# Pairing a minibinder with a phosphatase strand

An exposed β-strand poses a double problem in recognition: its backbone needs hydrogen-bond partners, while its nonpolar side chains need cover from water. In the dual-specificity Ser/Thr and Tyr protein phosphatase of *Rhodopirellula islandica*, the site combined such a strand with largely hydrophobic helices and a polar loop. All structures here were computed, and changes in binding were predicted rather than measured.

Target sequence: MPMLDGTGATAKELRELANEIQQMPKPVLIHCAQGHGRTGLVASAVLLVSGAAQTASDAIAMVQAVRPGIELNATQRSILEQVQ

Starting minibinder: GSVELEYKENVIILRYPDGTSIVIHEADEDMTPEEVAEEMAEIFRRFVVYYLDGSSADDDRTDPELVSRRRKGNFVVFVFLVNGKLRDAYYELQ

Computed backbone of the complex, before any changes:
């Protein structure tokens, strides 16, 4: 099933979520509601807002290096490009 | 920052240079809040001090206890007592 409109995330919403996660008291455990694609999206966004990754492509590559089966669709990748 | 990533047993772990960590659960679909709370307890049991805060974990008596849960914005916040410390876990609502 394609992950198009209705994936639930705008770049603003994703940036706000990533910033909120970054500000939570640590250590923190986060459960994502929508499976592997959202997990990768959220992890990538946190890497971007924390400065650990400089571009969406770098963030995605870091996540995929440890979890190769995570795939982000074109919409999700575009959203990540706007998080910066 | 030099963040280290690790994937292990359904979680992605982001470890920051200051020793703190963010653990993101890679769930299959369709978990109830009760199922998620049980999975969170298991994650704490398996990953307690070795990955989350760097303290010693020679005590095999890690037995996470859910002590409260409340809705906060787009999350349900579970608070667990884990090895004598309170730990927050966040369940993202759809």
């Amino acid at each position: 099933m394609p992950m198009l409109d209705g994936t639930g995330a705008t770049a603003k919403e994703l940036r706000e979520l990533a910033n909120e996660i970054q500000q939570m008291p640590k250590p923190v455990l986060i459960h994502c509601a929508q499976g592997h694609g959202r997990t990768g999206l959220v992890a990538s966004a946190v890497l971007l807002v924390s400065g650990a990754a400089q571009t969406a492509s770098d963030a995605i590559a870091m996540v995929q290096a440890v979890r190769p089966g995570i795939e982000l669709n074109a919409t999700q990748r575009s959203i990540l490009e706007q998080v910066q | 920052g030099s963040v280290e990533l690790e994937y292990k047993e359904n979680v992605i772990i982001l470890r920051y240079p200051d020793g703190t960590s963010i653990v993101i659960h890679e769930a299959d679909e369709d978990m109830t809040p009760e199922e998620v709370a049980e999975e969170m307890a298991e994650i704490f049991r398996r990953f307690v001090v070795y990955y989350l805060d760097g303290s010693s974990a020679d005590d095999d008596r890690t037995d996470p206890e859910l002590v409260s849960r409340r809705r906060k914005g787009n999350f349900v916040v579970f608070v667990f007592l884990v090895n004598g410390k309170l730990r927050d876990a966040y369940y993202e609502l759809q």

Binder strands 3 and 6 paired with the target strand, V28 to C32. Each step introduced mutations into the running best, initially this starting design, and they were carried forward only if they improved on it.

## The central strand and its flanks

In step 1, I22T/A27I was predicted to bind far worse. Binder I22 had rested against target I21, K26 and V28, which the smaller, polar threonine only grazed. Loop residue I27 gained packing on target H31 and A33 and a backbone hydrogen bond to C32, apparently too little compensation.

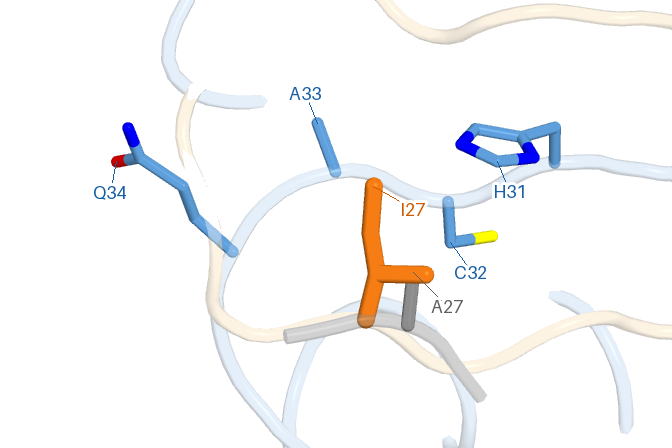
A27I beside target H31, C32 and A33, with the old side chain gray, the new one orange and target residues blue. These views use one predicted model apiece and draw its polar contacts as dashes; some don't hold up in repeat predictions, and the text doesn't count them.

Step 2, L5N/A89M, was far inferior by the score. On strand 1, binder L5 had nestled among target L47, M62, V63 and V66, while binder A89 met target L29. The variant could not be placed reliably, though asparagine would plausibly suit that oily patch poorly.

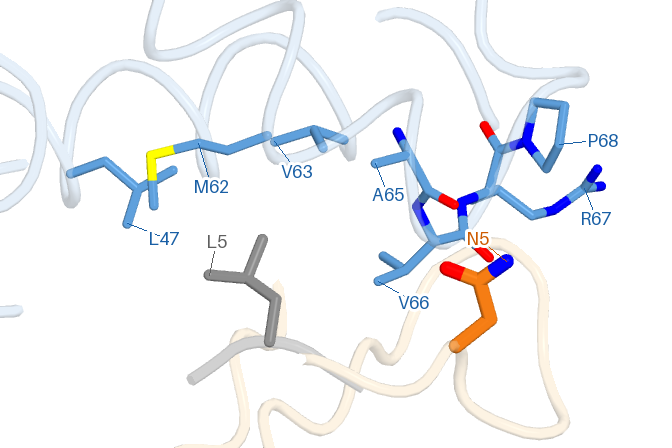
L5N, laid onto the earlier pose, near target L47, M62, V63 and V66.

Step 3, Y90Q/E92V on strand 6, was predicted to bind worse. Glutamine kept target M24 but lost tyrosine's contacts with V28 and I30 and its backbone bond to H31. Valine exchanged a salt bridge to target R38 for packing against L17. Either mutation could have been responsible.

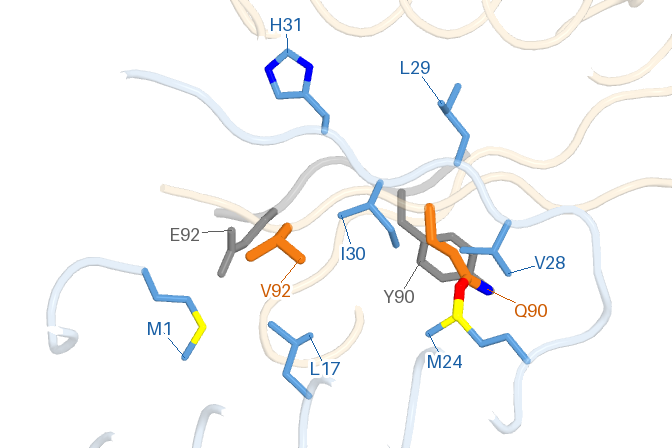
Y90Q/E92V with target L17, M24, V28, I30 and H31.

In step 4, L5F/E92A proved far inferior by the score. Phenylalanine touched the same target residues as leucine, so its bulk reached nothing new. Alanine retained the backbone bond to target H31 but gave up R38 without finding another partner.

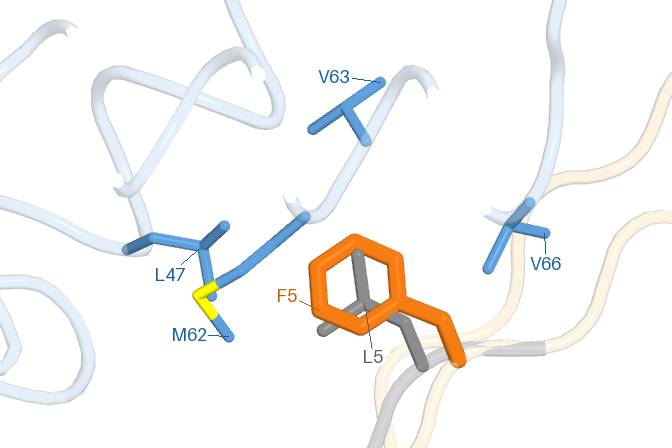
L5F against target L47, M62, V63 and V66.

Step 5, E26W/F75V, was predicted to bind far worse. Binder loop residue E26 had hydrogen-bonded to target H36 and paired with R67, while binder F75 covered target L17, E20 and M24. No dependable arrangement emerged, leaving the lost charge as only a possible cause.

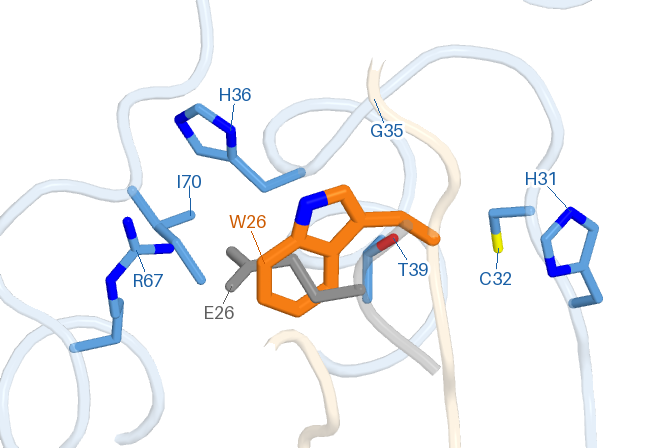
E26W near target H36, T39 and R67.

## Strand 3 and its neighbours

Step 6, I24Y/F44Y, was inferior by the score. Binder I24 had sat against target A43, and tyrosine also reached I21, I30 and V42. Position 44, on helix 1, kept target L29. However, binder I12 and Y16 lost their contacts with target T39 and S50, suggesting that added bulk displaced strand 2.

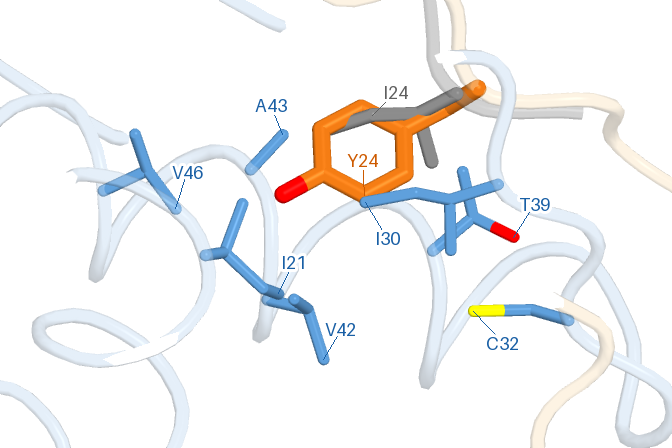
I24Y among target I21, I30, V42 and A43.

At the same positions, I24H/F44T in step 7 was predicted to bind far worse. Histidine left target A43 for C32 and T39, and threonine scarcely reached L29. Both mutations put polar groups where hydrophobic cover was probably preferred.

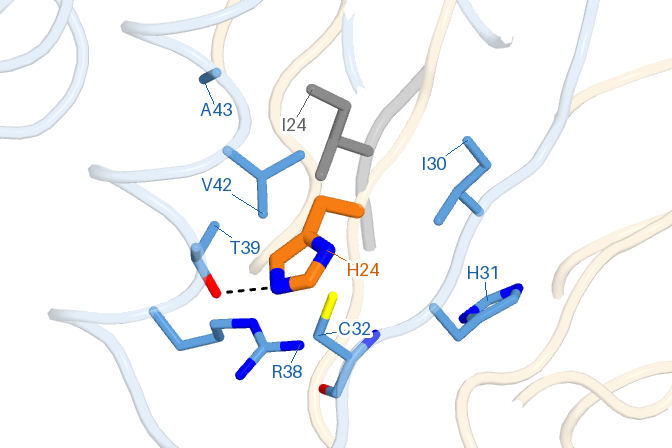
I24H near target C32, T39 and A43.

Step 8, L5F/H25W, was far inferior by the score. Binder H25 had lain against target H31 and hydrogen-bonded to it. Larger rings here and at position 5 may have crowded the interface, but the modelled complex was too uncertain to tell.

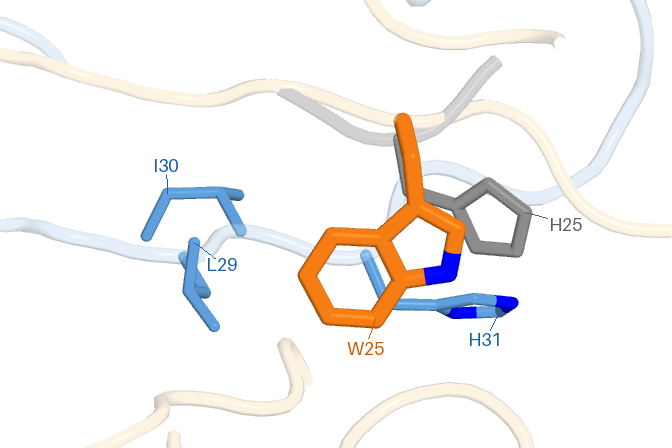
H25W beside target L29, I30 and H31.

In step 9, I22R/E92S was predicted to bind far worse. Arginine introduced charge where isoleucine had met target I21, K26 and V28, and serine removed the acid facing target R38. Without a trustworthy placement, a chemical mismatch remained an inference.

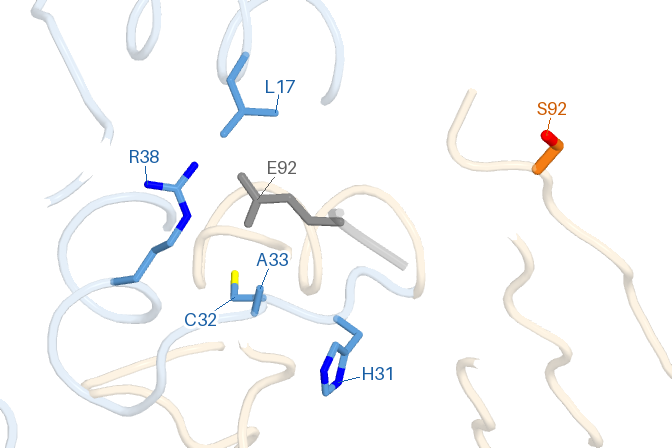
E92S, laid onto the earlier pose, near target L17, H31 and R38.

## Strand 6 and the polar loops

Step 10, R87F/D88L, was inferior by the score. Both original strand 6 residues had only brushed the target. Phenylalanine now settled on target P27, while leucine stayed peripheral. These contacts did not explain the decline.

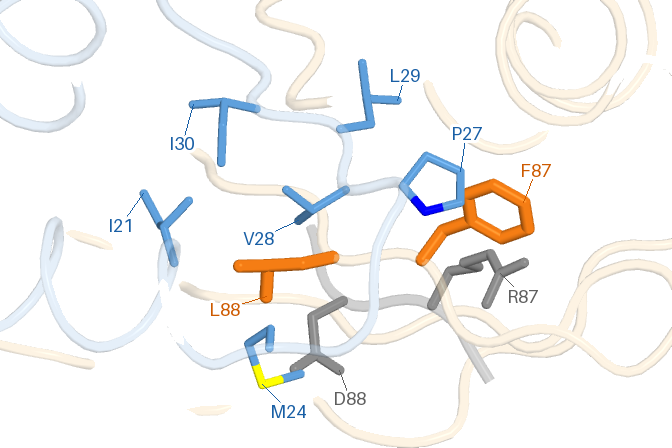
R87F/D88L near target P27, V28 and L29, with the old binder laid onto the new pose.

Step 11, E92L/Q94N, was predicted to bind better and became the running best. Leucine surrendered the salt bridge to target R38 but packed against L17 and kept the backbone bond to H31. The terminal asparagine hydrogen-bonded to target R38, whereas glutamine had bonded to Q34. The pair may have divided the work, one covering nonpolar surface and the other satisfying the arginine.

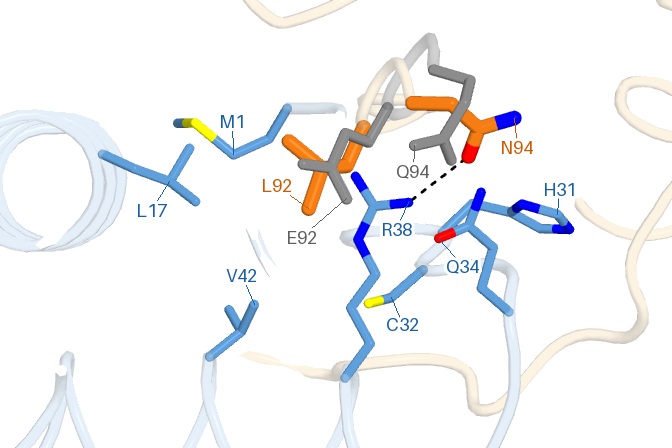
E92L/Q94N with target L17, H31, Q34 and R38.

In step 12, V23L/E26D was superior by the score and was also carried forward. Leucine preserved the backbone pairing with target V28 and I30 and the packing on L29. The shorter aspartate kept target H36 and R67 and added a hydrogen bond to T39, while binder D30 engaged target Q34. A closer loop fit was plausible, although neither mutation was tested alone.

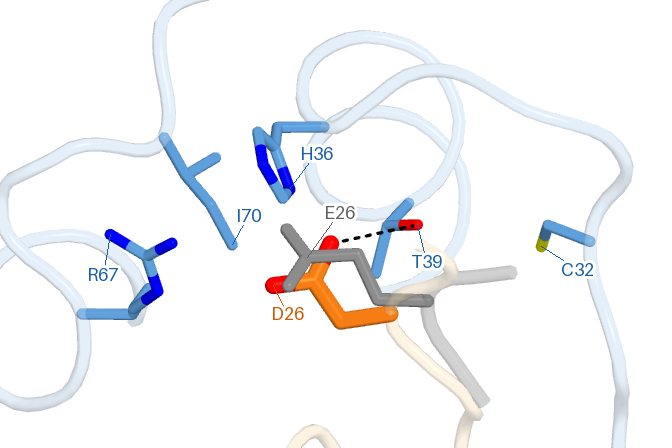
E26D beside target H36, T39 and R67.

Step 13, Y16F/L92I, was about level by the score and was not retained. Phenylalanine still touched target S50 without tyrosine's hydrogen bond. Isoleucine kept target L17 and traded L4 for I30 and V42. Unless the effects cancelled, neither the hydroxyl nor leucine's exact shape mattered much.

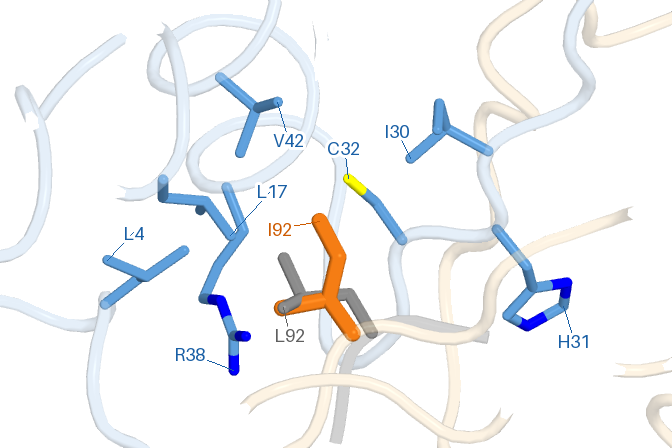
L92I among target L4, L17, I30 and V42.

Step 14, N74D/Y90R, was predicted to bind far worse. Loop position 74 largely withdrew from target M1. Arginine maintained the backbone pairing but lost target V28, and several hydrogen bonds elsewhere disappeared. Together with step 3, this suggested that an aromatic ring suited that nonpolar surface better than a flexible polar chain.

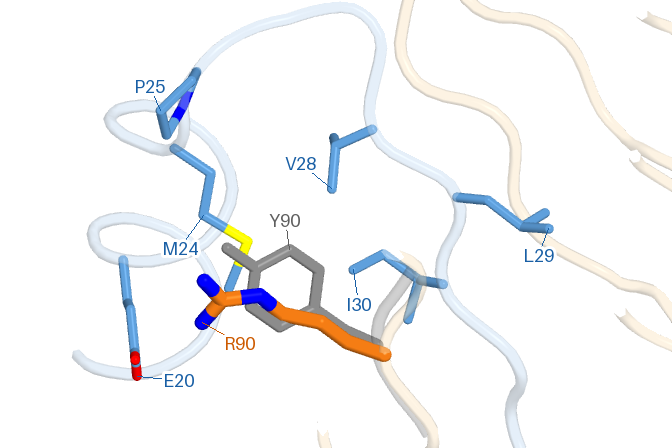
Y90R near target M24, V28 and I30.

## The target's helical face

In step 15, L5Y/I24Q was far inferior by the score. Tyrosine kept target M62 and V66 but lost L47 and V63. Glutamine reached beyond target A43 and hydrogen-bonded to the T39 backbone. That bond may not have repaid the cost of removing polar groups from water.

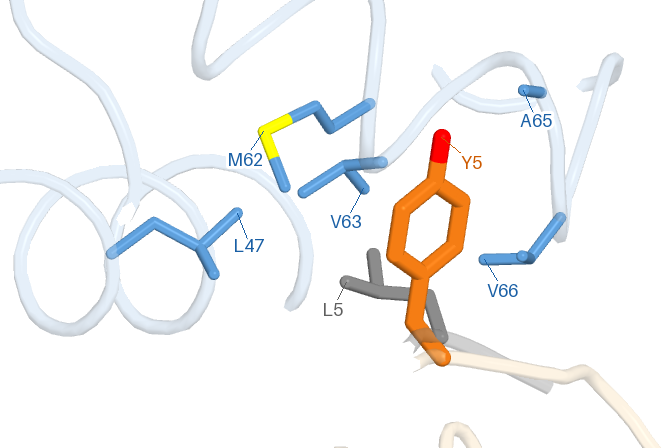
L5Y beside target L47, M62, V63 and V66.

Step 16, I22W/L93D, was predicted to bind far worse. Tryptophan added target Q22, I30 and V46 to isoleucine's partners, but binder L14 lost target V46. In the binder's tail, aspartate forfeited leucine's backbone bond to target M1. Crowding or a loosened tail could have outweighed the wider contact.

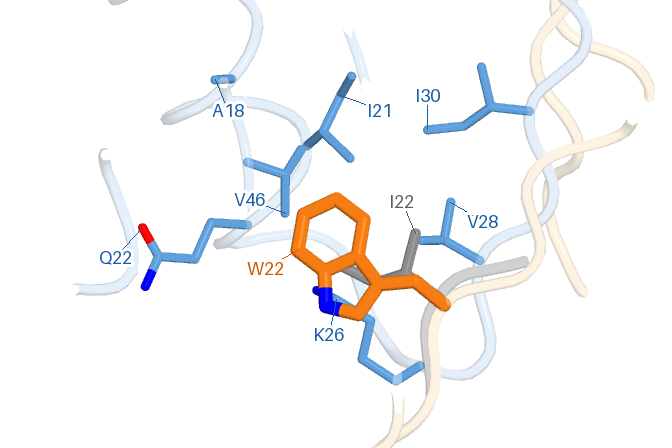
I22W among target I21, Q22, K26, V28, I30 and V46.

Step 17, L52I/F75Q, was predicted to bind about as well, leaving the running best unchanged. On helix 2, position 52 lost steady contact with target P27. On strand 5, glutamine replaced phenylalanine's packing across target L17, E20, I21 and M24 with a hydrogen bond to E20, perhaps an even exchange.

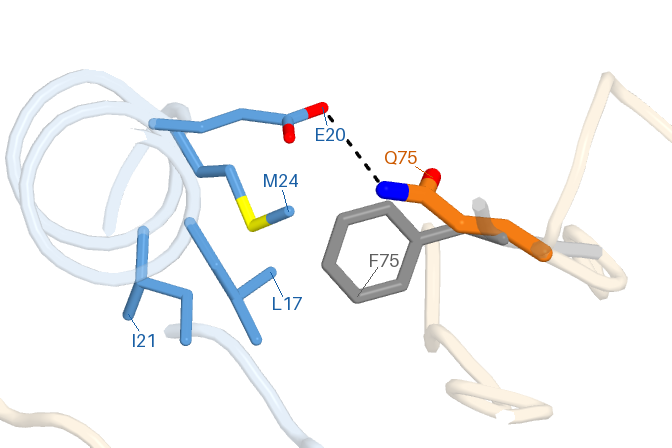
F75Q facing target L17, E20, I21 and M24.

## The assembled interface

The best design overall came from step 12 and carried V23L/E26D/E92L/Q94N. It was predicted to bind far better than the start, with a confidently modelled interface.

Final sequence: GSVELEYKENVIILRYPDGTSILIHDADEDMTPEEVAEEMAEIFRRFVVYYLDGSSADDDRTDPELVSRRRKGNFVVFVFLVNGKLRDAYYLLN

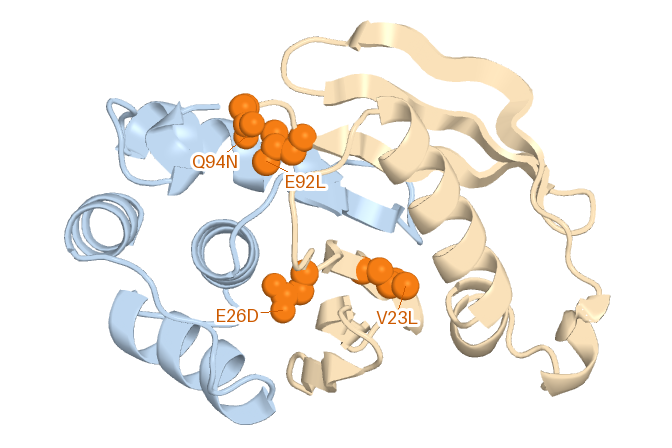
The final complex, with the target pale blue, the binder pale orange and the side chains of V23L/E26D/E92L/Q94N as orange spheres.

## What this target wants from a binder

The predictions favored backbone pairing from binder strands 3 and 6, surrounded by well-fitted nonpolar side chains: leucine at 5 and 23, isoleucine at 22 and 24, the ring of Y90, and leucine or isoleucine at 92. Polar groups were favored where they had partners, with binder H25 facing target H31, a short acid at 26 facing target H36 and R67, and binder N94 facing target R38. Positions 16, 52 and 75 appeared more tolerant.

The predictions disfavored designs with polar or bulky aromatic replacements at binder positions 5, 22 and 24, flexible polar chains at 90, or tryptophan at 25 or 26. Because mutations came in pairs, these preferences remained inferences, but reaching more target residues repeatedly failed to improve predicted binding when established contacts were lost.